# Antibody swaps against a DnaA domain protein

The target is a chromosomal replication initiator DnaA C-terminal domain-containing protein from Actinomycetota.

Target sequence: MTVELAQDVLRDVFPQGEAAEVSIKRIQDLVAERFQLSLDELCGDKRSQAIVYPRQVAMYLSRELTDSSLPKIGKEFGGRDHTTVIHATSKIARLIREDRSVYNLVQELTARVKQVR

Starting antibody Fv, numbered sequentially along each chain: VH: QVQLQESGPGLVAPSQSLSITCTVSGFPLTLKAVNWVRQPPGKGLEWLGMIKSSGEENYNSALKSRLSISKDNSKSQVFLKMNSLHTDDTARYYCARTYSGEMDYWGQGTTLTVSS VL: DIVLTQSPASLSASVGETVTITCRASGNIEYVLAWYQQKQGKSPQLLVYYAAFLKDGVPSRFSGSGSGTQYSLKINSLQPDDFGSYYCQHDNGEVVTFGGGTKLEIK

This is the structural model for those sequences.
């Protein structure tokens, strides 16, 4: 075990103040946890609002907080195409402007996604 | 209020190296990729390369041997270096942010003149 | 790498006319095509993404269309502010390619 390895462990405990890198997987995990869904439900083909709304929120955060392309996001959400991602993320963007509770939810999730574990 | 701003030397002699800095604000470099694009006077746009949120670099294959792109996430800066300058490298140099695969915000650009 | 061929290279038109600019890709790009406007002396500005979606704030007189290897930008009822250069662009996730540009001039 080298001195450099010990320093790497300490850096993990004491973050440098930069946002952690964000992945679609991390976004999916946090949204699924927040809405008490399994990852399979979040990314699957069920269409109830209790599942569709969190799925759309997760797509929105993926588009805003990563550098992924629209087809990449769609692939990570059950093989959906880019049009589905555009419509879902546009709907959430509208709801953020219209509904303070949606705005607060997105801000909460954004902050949690950026935190180092 | 996403903003990008390029700064560079303006005038450089042939065979020397170019260093241009893109300073960004309104987004962290850990979330979005940044591209470098140039435009010779009176001509079209030429993509030079990009650096992704992860730090992965991609380059225009015709120019790759002379280009280096790097970044400092904590300073919100992206750097372009180009070696072995020729008068044909005279152009306006832009940095631009990628959003979902498209360049949604561009800097104002900085002009480089390569002249003996 | 994909090569994008724009036509025409230049175009003269009057205010109020409708114009169409085309972009042909050397291979199927599956709607992954953007259009940019560059007014004289200014930076490029995104107009259209994924072939047909307008960026927020872009007037509805602009429209994009196409599929496969053939794409178009249509500008209805040209306004004085629309004159400048137009570029198509493809991004395959690793390499970005621009078309050669179309210069739109006032007649």
């Amino acid at each position: 075990m080298t001195v450099e390895l010990a320093q790497d462990v300490l850096r993990d405990v004491f973050p440098q103040g930069e946002a952690a890198e964000v992945s679609i997987k991390r976004i999916q995990d946090l949204v699924a946890e927040r809405f008490q869904l399994s990852l399979d439900e979040l990314c699957g083909d069920k269409r109830s609002q209790a599942i569709v709304y969190p799925r759309q929120v997760a797509m929105y955060l993926s588009r805003e907080l990563t550098d992924s392309s629209l087809p990449k996001i769609g692939k990570e959400f059950g093989g959906r195409d880019h049009t589905t991602v555009i419509h879902a993320t546009s709907k959430i963007a509208r709801l953020i402007r219209e509904d303070r509770s949606v705005y607060n939810l997105v801000q909460e999730l954004t902050a949690r996604v950026k935190q180092v574990r | 209020q996403v903003q990008l701003q390029e700064s560079g030397p303006g005038l450089v002699a042939p065979s020397q190296s170019l260093s241009i800095t893109c300073t960004v604000s309104g987004f962290p470099l850990t979330l979005k990729a940044v591209n470098w694009v140039r435009q010779p006077p009176g001509k079209g746009l030429e993509w030079l390369g990009m650096i992704k949120s992860s730090g992965e670099e991609n380059y225009n294959s015709a120019l790759k041997s002379r280009l280096s792109i790097s970044k400092d996430n904590s300073k919100s800066q992206v750097f372009l270096k180009m070696n072995s300058l020729h008068t044909d490298d005279t152009a306006r140099y832009y940095c631009a942010r990628t959003y979902s695969g498209e360049m949604d915000y561009w800097g104002q650009g900085t002009t480089l003149t390569v002249s003996s | 790498d994909i090569v994008l061929t724009q036509s025409p290279a230049s175009l003269s038109a009057s205010v109020g006319e409708t114009v169409t600019i085309t972009c042909r890709a050397s291979g199927n790009i599956e709607y992954v095509l953007a259009w940019y406007q560059q007014k004289q002396g200014k930076s490029p500005q995104l107009l259209v993404y994924y072939a047909a979606f307008l960026k927020d704030g872009v007037p509805s007189r602009f429209s994009g269309s196409g599929s496969g290897t053939q794409y178009s930008l249509k500008i209805n009822s040209l306004q004085p502010d629309d004159f400048g250069s137009y570029y198509c662009q493809h991004d395959n996730g690793e390499v970005v390619t621009f078309g050669g540009g179309t210069k739109l001039e006032i007649k």

All structures and outcomes here are computed rather than measured, with each swap's effect inferred from how a prediction model scores the interface.

## 1. H:Ser53→Tyr

Heavy-chain residues carry H:, light-chain residues L:, and target residues no prefix. H:Ser53, in CDR-H2, sits against Asp67 and hydrogen-bonds to it through both side chain and backbone. Can tyrosine, which also has a hydroxyl, do this job?

Predicted binding is sharply reduced, and the starting design remains the incumbent, the best so far. The model cannot place the variant reliably. Tyrosine's hydroxyl lies beyond a large ring, probably too far out to replace serine's short bond.

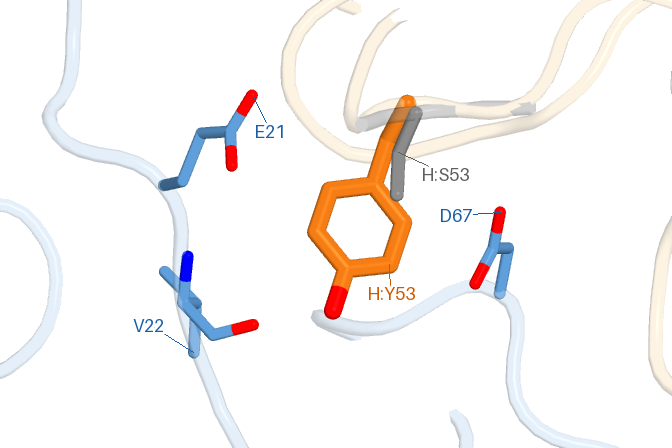
H:Ser53→Tyr is overlaid on the earlier pose near Glu21, Val22 and Asp67, with the old side chain gray, the new one orange and target residues blue. The close-ups each come from a single predicted structure, whose polar contacts are dashed; some don't hold up in repeat predictions, and the text doesn't count them.

## 2. L:Tyr31→Gln

In CDR-L1, L:Tyr31 rests against His82. What happens when a flexible amide replaces the ring?

The variant ranks better and becomes the incumbent. Glutamine only grazes His82, and the antibody shifts on the target. Losing the ring may permit a better overall fit, though the local contacts do not explain the gain.

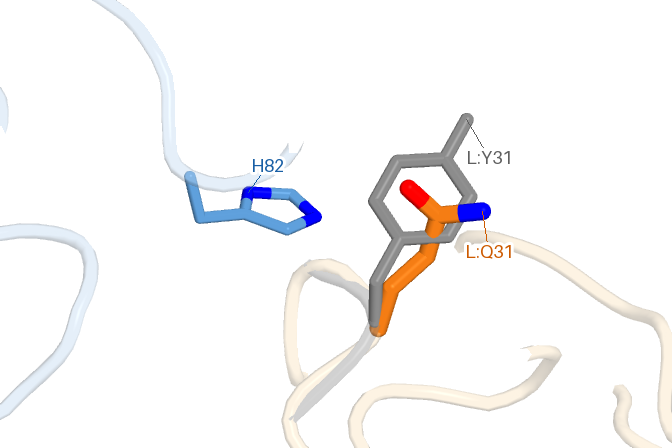
L:Tyr31→Gln appears beside His82, with the old binder overlaid on the new pose.

## 3. H:Ser53→Lys

H:Ser53 still hydrogen-bonds to the acidic Asp67. Would a positive lysine make a better partner?

By the score it is far inferior, and serine stays. Lysine lies against Thr66 and Asp67 but bonds to the backbone of Glu64 and Thr66. The pose moves, and H:Leu31 loses its packing on Val22 and Leu65 and its backbone bond to Asp67. The long side chain seems to dislodge its neighbors.

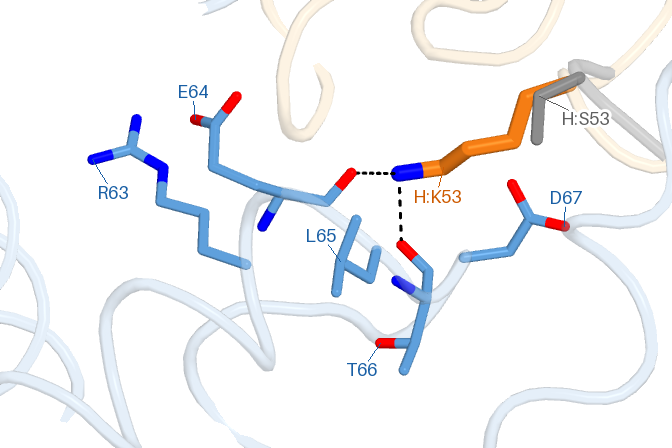
H:Ser53→Lys is shown along the target from Arg63 to Asp67, with the old binder overlaid on the new pose.

## 4. H:Ser100→Gly

H:Ser100, in CDR-H3, hydrogen-bonds to Arg63 and nestles against Arg63 and Leu70. How much does its side chain matter?

Predicted binding is essentially unchanged, so the incumbent stands. Glycine just brushes Ser68, Ser69 and Leu70, and neighboring H:Tyr99 also loses a hydrogen bond to Arg63. These bonds to Arg63 appear dispensable.

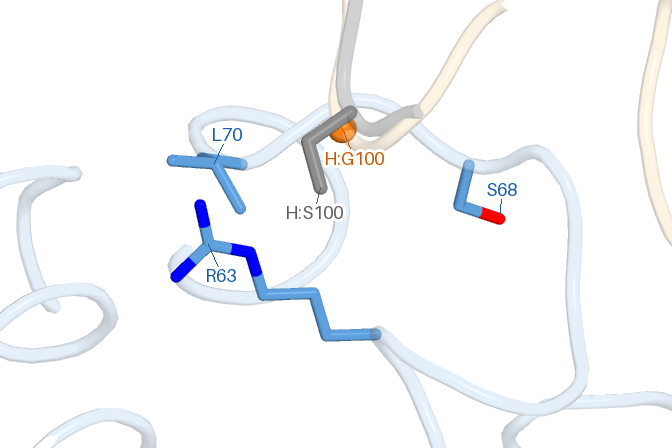
H:Ser100→Gly is shown with Arg63, Ser68 and Leu70.

## 5. L:Phe53→His

L:Phe53, in CDR-L2, leans on Ile86. Will a smaller, more polar ring serve?

The two rank about equally, and phenylalanine is retained. Histidine also packs against Ile86, suggesting that either flat ring can cover this hydrophobic side chain.

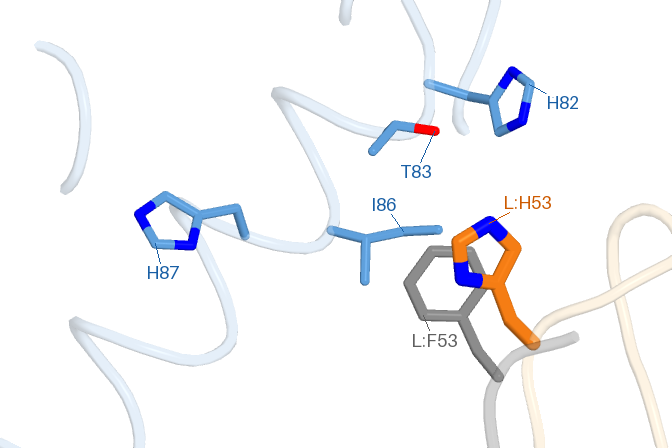
L:Phe53→His is shown near His82, Thr83, Ile86 and His87.

## 6. H:Ser100→Tyr

H:Ser100 contacts Arg63 and Leu70. Could a tyrosine ring make more of those surfaces?

This variant ranks far worse and is dropped. No trustworthy binding pose emerges. Since glycine is tolerated and tyrosine is not, space here is probably tight.

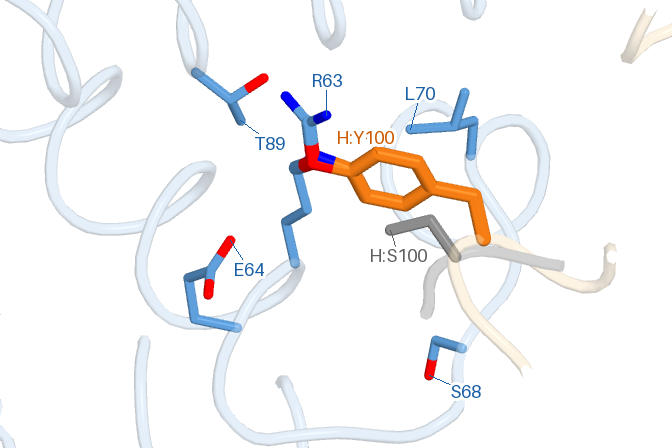
H:Ser100→Tyr is shown among Arg63, Glu64, Ser68, Leu70 and Thr89.

## 7. H:Thr30→Ile

H:Thr30, in CDR-H1, makes only glancing contact with Ala19. What does a larger, hydrophobic side chain do here?

The score hardly moves, and threonine stays. Isoleucine packs against Phe14 and Ala19, so added contact does not necessarily improve the prediction.

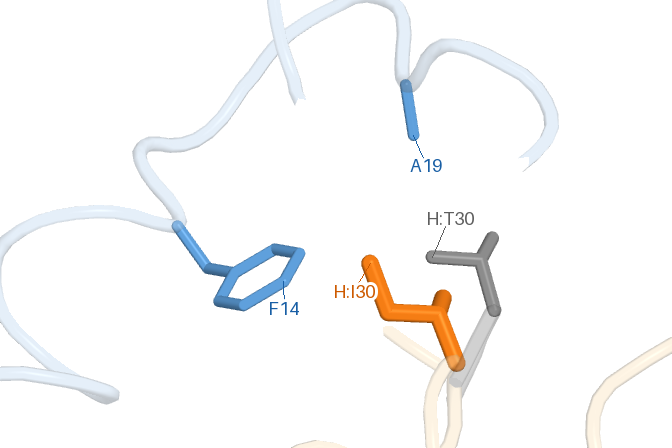
H:Thr30→Ile is shown beside Phe14 and Ala19.

## 8. H:Thr30→Gly

What if H:Thr30, with its light touch on Ala19, loses its side chain altogether?

Predicted binding is again about the same, leaving the incumbent in place. Glycine still skims Ala19, while H:Ser74 gains a backbone-to-backbone hydrogen bond with Gly17. Position 30 seems to be a permissive edge of the interface.

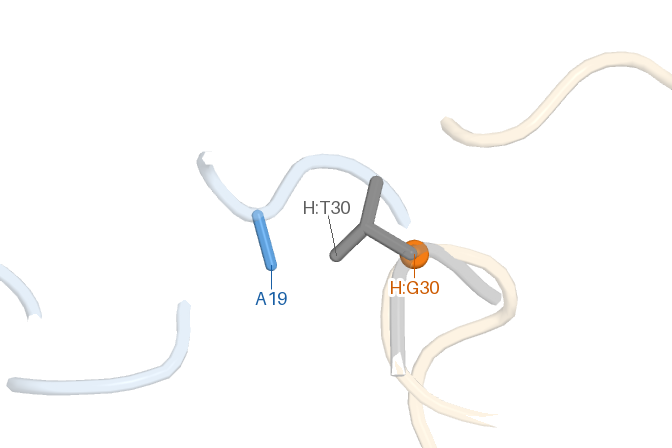
H:Thr30→Gly is shown next to Ala19.

## 9. H:Ser100→Thr and H:Asp104→Val

Within CDR-H3, H:Ser100 bonds to Arg63 and contacts Leu70, while H:Asp104 grazes Val3 and Gln7. How does the loop take two branched side chains?

The pair is far inferior by the score, and neither swap is kept. Threonine packs against Arg63 and Leu70 without the hydrogen bond, and valine has no lasting target contact. Glycine lacks that bond too, so its loss is an unlikely explanation. Crowding at 100 or a change in loop shape from 104 could be responsible, but this round cannot separate them.

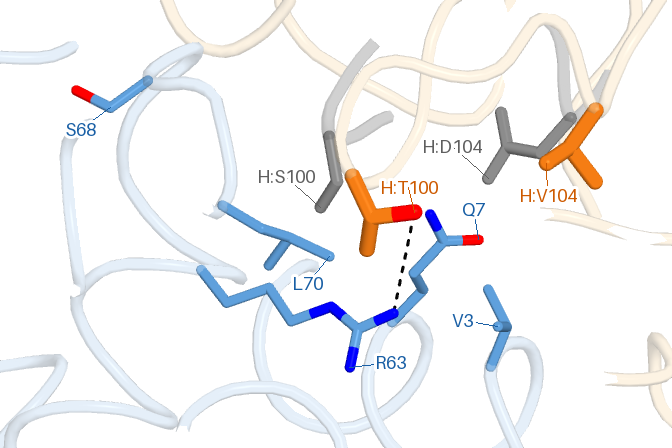
H:Ser100→Thr and H:Asp104→Val are shown with Val3, Gln7, Arg63, Ser68 and Leu70.

## 10. H:Leu31→Tyr

H:Leu31, in CDR-H1, packs against Phe14, Val22 and Leu65, and its backbone bonds to that of Asp67. Does an aromatic ring suit this hydrophobic patch?

Predicted binding is improved, giving a new incumbent. Tyrosine keeps Val22, Leu65 and the backbone bond, and trades Phe14 for Lys114. H:Ser53 also gains a hydrogen bond to Glu21. The ring plausibly covers the patch while reaching the hydrocarbon stretch of the lysine.

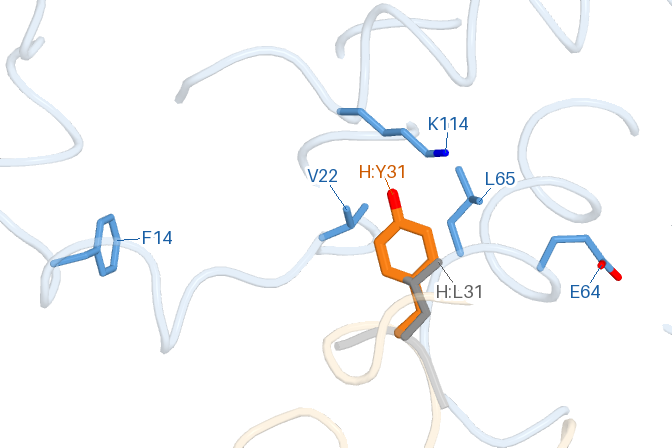
H:Leu31→Tyr is shown among Phe14, Val22, Glu64, Leu65 and Lys114.

## 11. H:Glu102→Lys

H:Glu102, in CDR-H3, has no persistent contact with the target. Is its charge free to be reversed?

The variant ranks far worse, so glutamate remains. The model finds no convincing pose. Repulsion from nearby Arg63 or a disturbed loop could be the cause, but no contact establishes either.

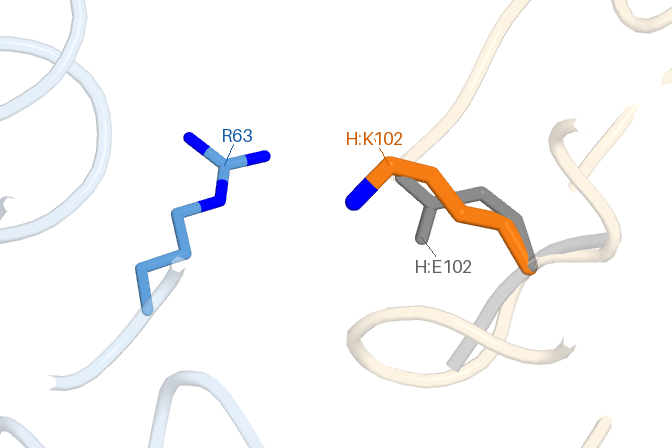
H:Glu102→Lys is overlaid on the earlier pose near Arg63.

## 12. H:Tyr99→Arg

H:Tyr99, in CDR-H3, lies against Arg63 and Glu64 and hydrogen-bonds to Glu64. How does arginine fare beside these opposite charges?

Predicted binding is reduced, and tyrosine is kept. The new arginine sits close to Arg63 and probably repels it. H:Glu102 gains a salt bridge to Arg63, but H:Ser53 loses its bond to Glu21 and L:Tyr50 its packing on Pro71.

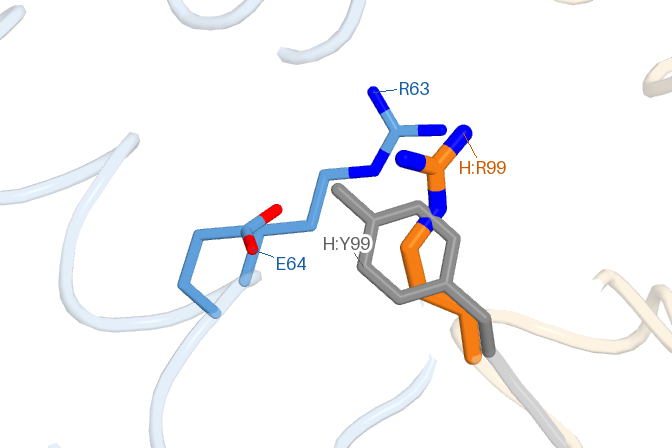
H:Tyr99→Arg is shown beside Arg63 and Glu64.

## 13. L:Tyr50→Leu

L:Tyr50, in CDR-L2, covers Leu70, Pro71 and His82. Can leucine cover them as well?

Leucine is inferior by the score and is set aside. It touches the same residues, so the contacts alone do not explain the drop. A flat ring may fit proline and histidine more closely than a branched chain does.

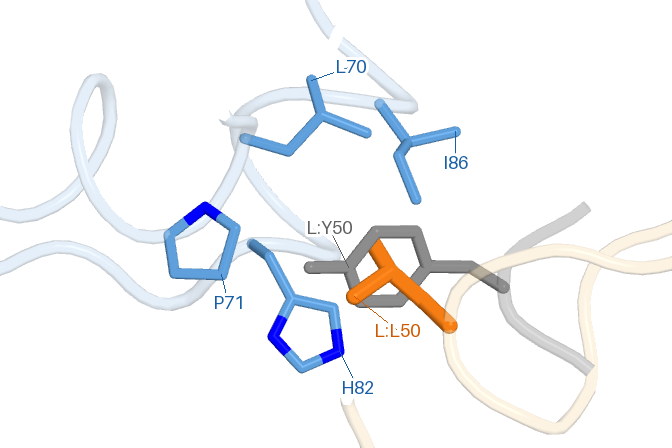
L:Tyr50→Leu is shown with Leu70, Pro71, His82 and Ile86.

## 14. L:Tyr49→Val and L:Asp56→Ser

The framework residue L:Tyr49 packs against Ile86, and L:Asp56 in CDR-L2 brushes Arg97. What follows from shortening both?

The design ranks worse, and both swaps are discarded. Neither new residue holds a target contact. Uncovering Ile86 is a plausible cost, but so is losing a negative charge near Arg97.

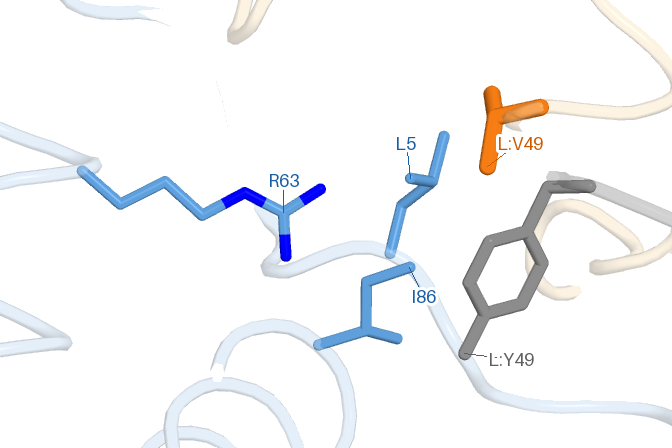
L:Tyr49→Val is shown with Leu5, Arg63 and Ile86.

## 15. H:Gly101→Asp and L:Val32→Asn

Neither H:Gly101 in CDR-H3 nor L:Val32 in CDR-L1 steadily touches the target. Do polar side chains here make a difference?

The pair is superior by the score, and both swaps enter the incumbent. Aspartate settles against Ser69 and hydrogen-bonds to the Leu70 backbone, while asparagine makes no stable target contact. A carboxylate accepting a backbone hydrogen bond is an appealing explanation, but neither swap is tested alone.

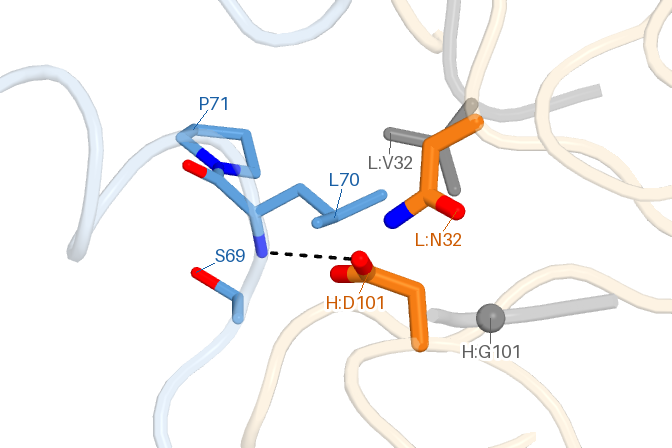
H:Gly101→Asp and L:Val32→Asn are shown with Ser69, Leu70 and Pro71.

## 16. H:Phe27→Ser

H:Phe27, in CDR-H1, only just reaches Gln16. Can a small serine stand in for it?

Predicted binding is reduced, so phenylalanine stays. Serine has no steady target contact, but so faint a lost touch explains little. The ring may instead support the loop carrying H:Tyr31 and H:Lys32.

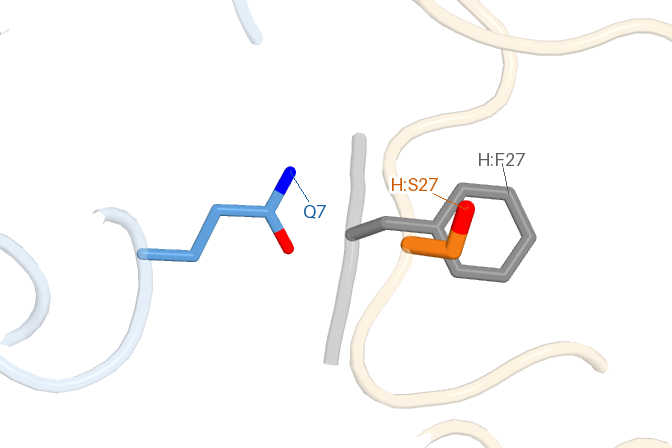
H:Phe27→Ser is shown with Gln7.

## 17. H:Ser53→Tyr

H:Ser53 now hydrogen-bonds to both Glu21 and Asp67. How does the swap from round 1 fare in these changed surroundings?

It ranks far worse again, and the incumbent holds. Tyrosine packs against both acids and keeps the backbone bond to Asp67, but the side-chain hydrogen bonds disappear. Together with lysine's result, this suggests a site that needs a short donor.

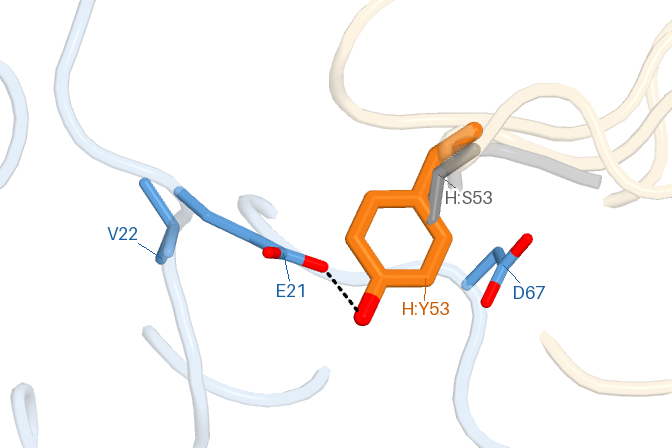
H:Ser53→Tyr is shown with Glu21, Val22 and Asp67.

## What the target wants

The best design carries L:Tyr31→Gln, H:Leu31→Tyr, H:Gly101→Asp and L:Val32→Asn. It ranks far better than the start, and its interface is predicted with confidence.

Its sequence: VH: QVQLQESGPGLVAPSQSLSITCTVSGFPLTYKAVNWVRQPPGKGLEWLGMIKSSGEENYNSALKSRLSISKDNSKSQVFLKMNSLHTDDTARYYCARTYSDEMDYWGQGTTLTVSS VL: DIVLTQSPASLSASVGETVTITCRASGNIEQNLAWYQQKQGKSPQLLVYYAAFLKDGVPSRFSGSGSGTQYSLKINSLQPDDFGSYYCQHDNGEVVTFGGGTKLEIK

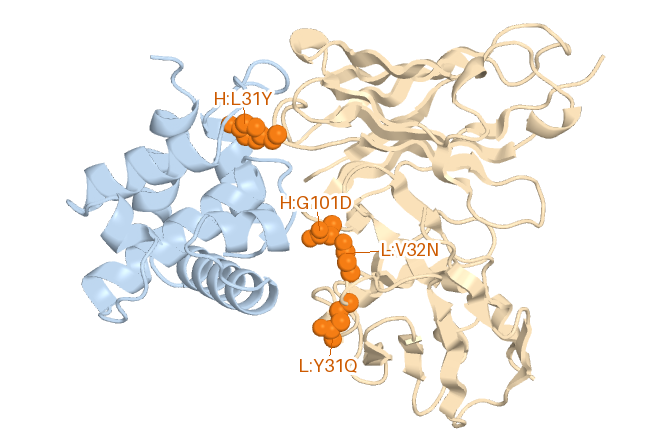
The whole final complex shows the target in pale blue and the binder in pale orange, with side chains that differ from the start as orange spheres.

The predictions favor a heavy chain that grips the target from Arg63 to Leu70. Serine suits H:53, bonding to Glu21 and Asp67. Tyrosine suits H:31, over Val22, Leu65 and Lys114, and H:99, against Arg63 and Glu64. H:Lys32, never varied, bonds to the backbone of Arg63, Glu64 and Thr66. H:100 does best small, as serine or glycine, while aspartate at H:101 reaches the Leu70 backbone and is favored together with L:Asn32.

On the light chain, the predictions favor rings in and beside CDR-L2: tyrosine at L:50 over Leu70, Pro71 and His82, and phenylalanine or histidine at L:53 on Ile86, which L:Tyr49 also covers. At L:31, glutamine is preferred to tyrosine.

The predictions disfavor long or bulky side chains at H:53, a large ring at H:100, and positive charge at H:99 or H:102 near Arg63. They also warn against trimming H:Phe27, or L:Tyr49 and L:Asp56 together, and against pairing threonine at H:100 with valine at H:104.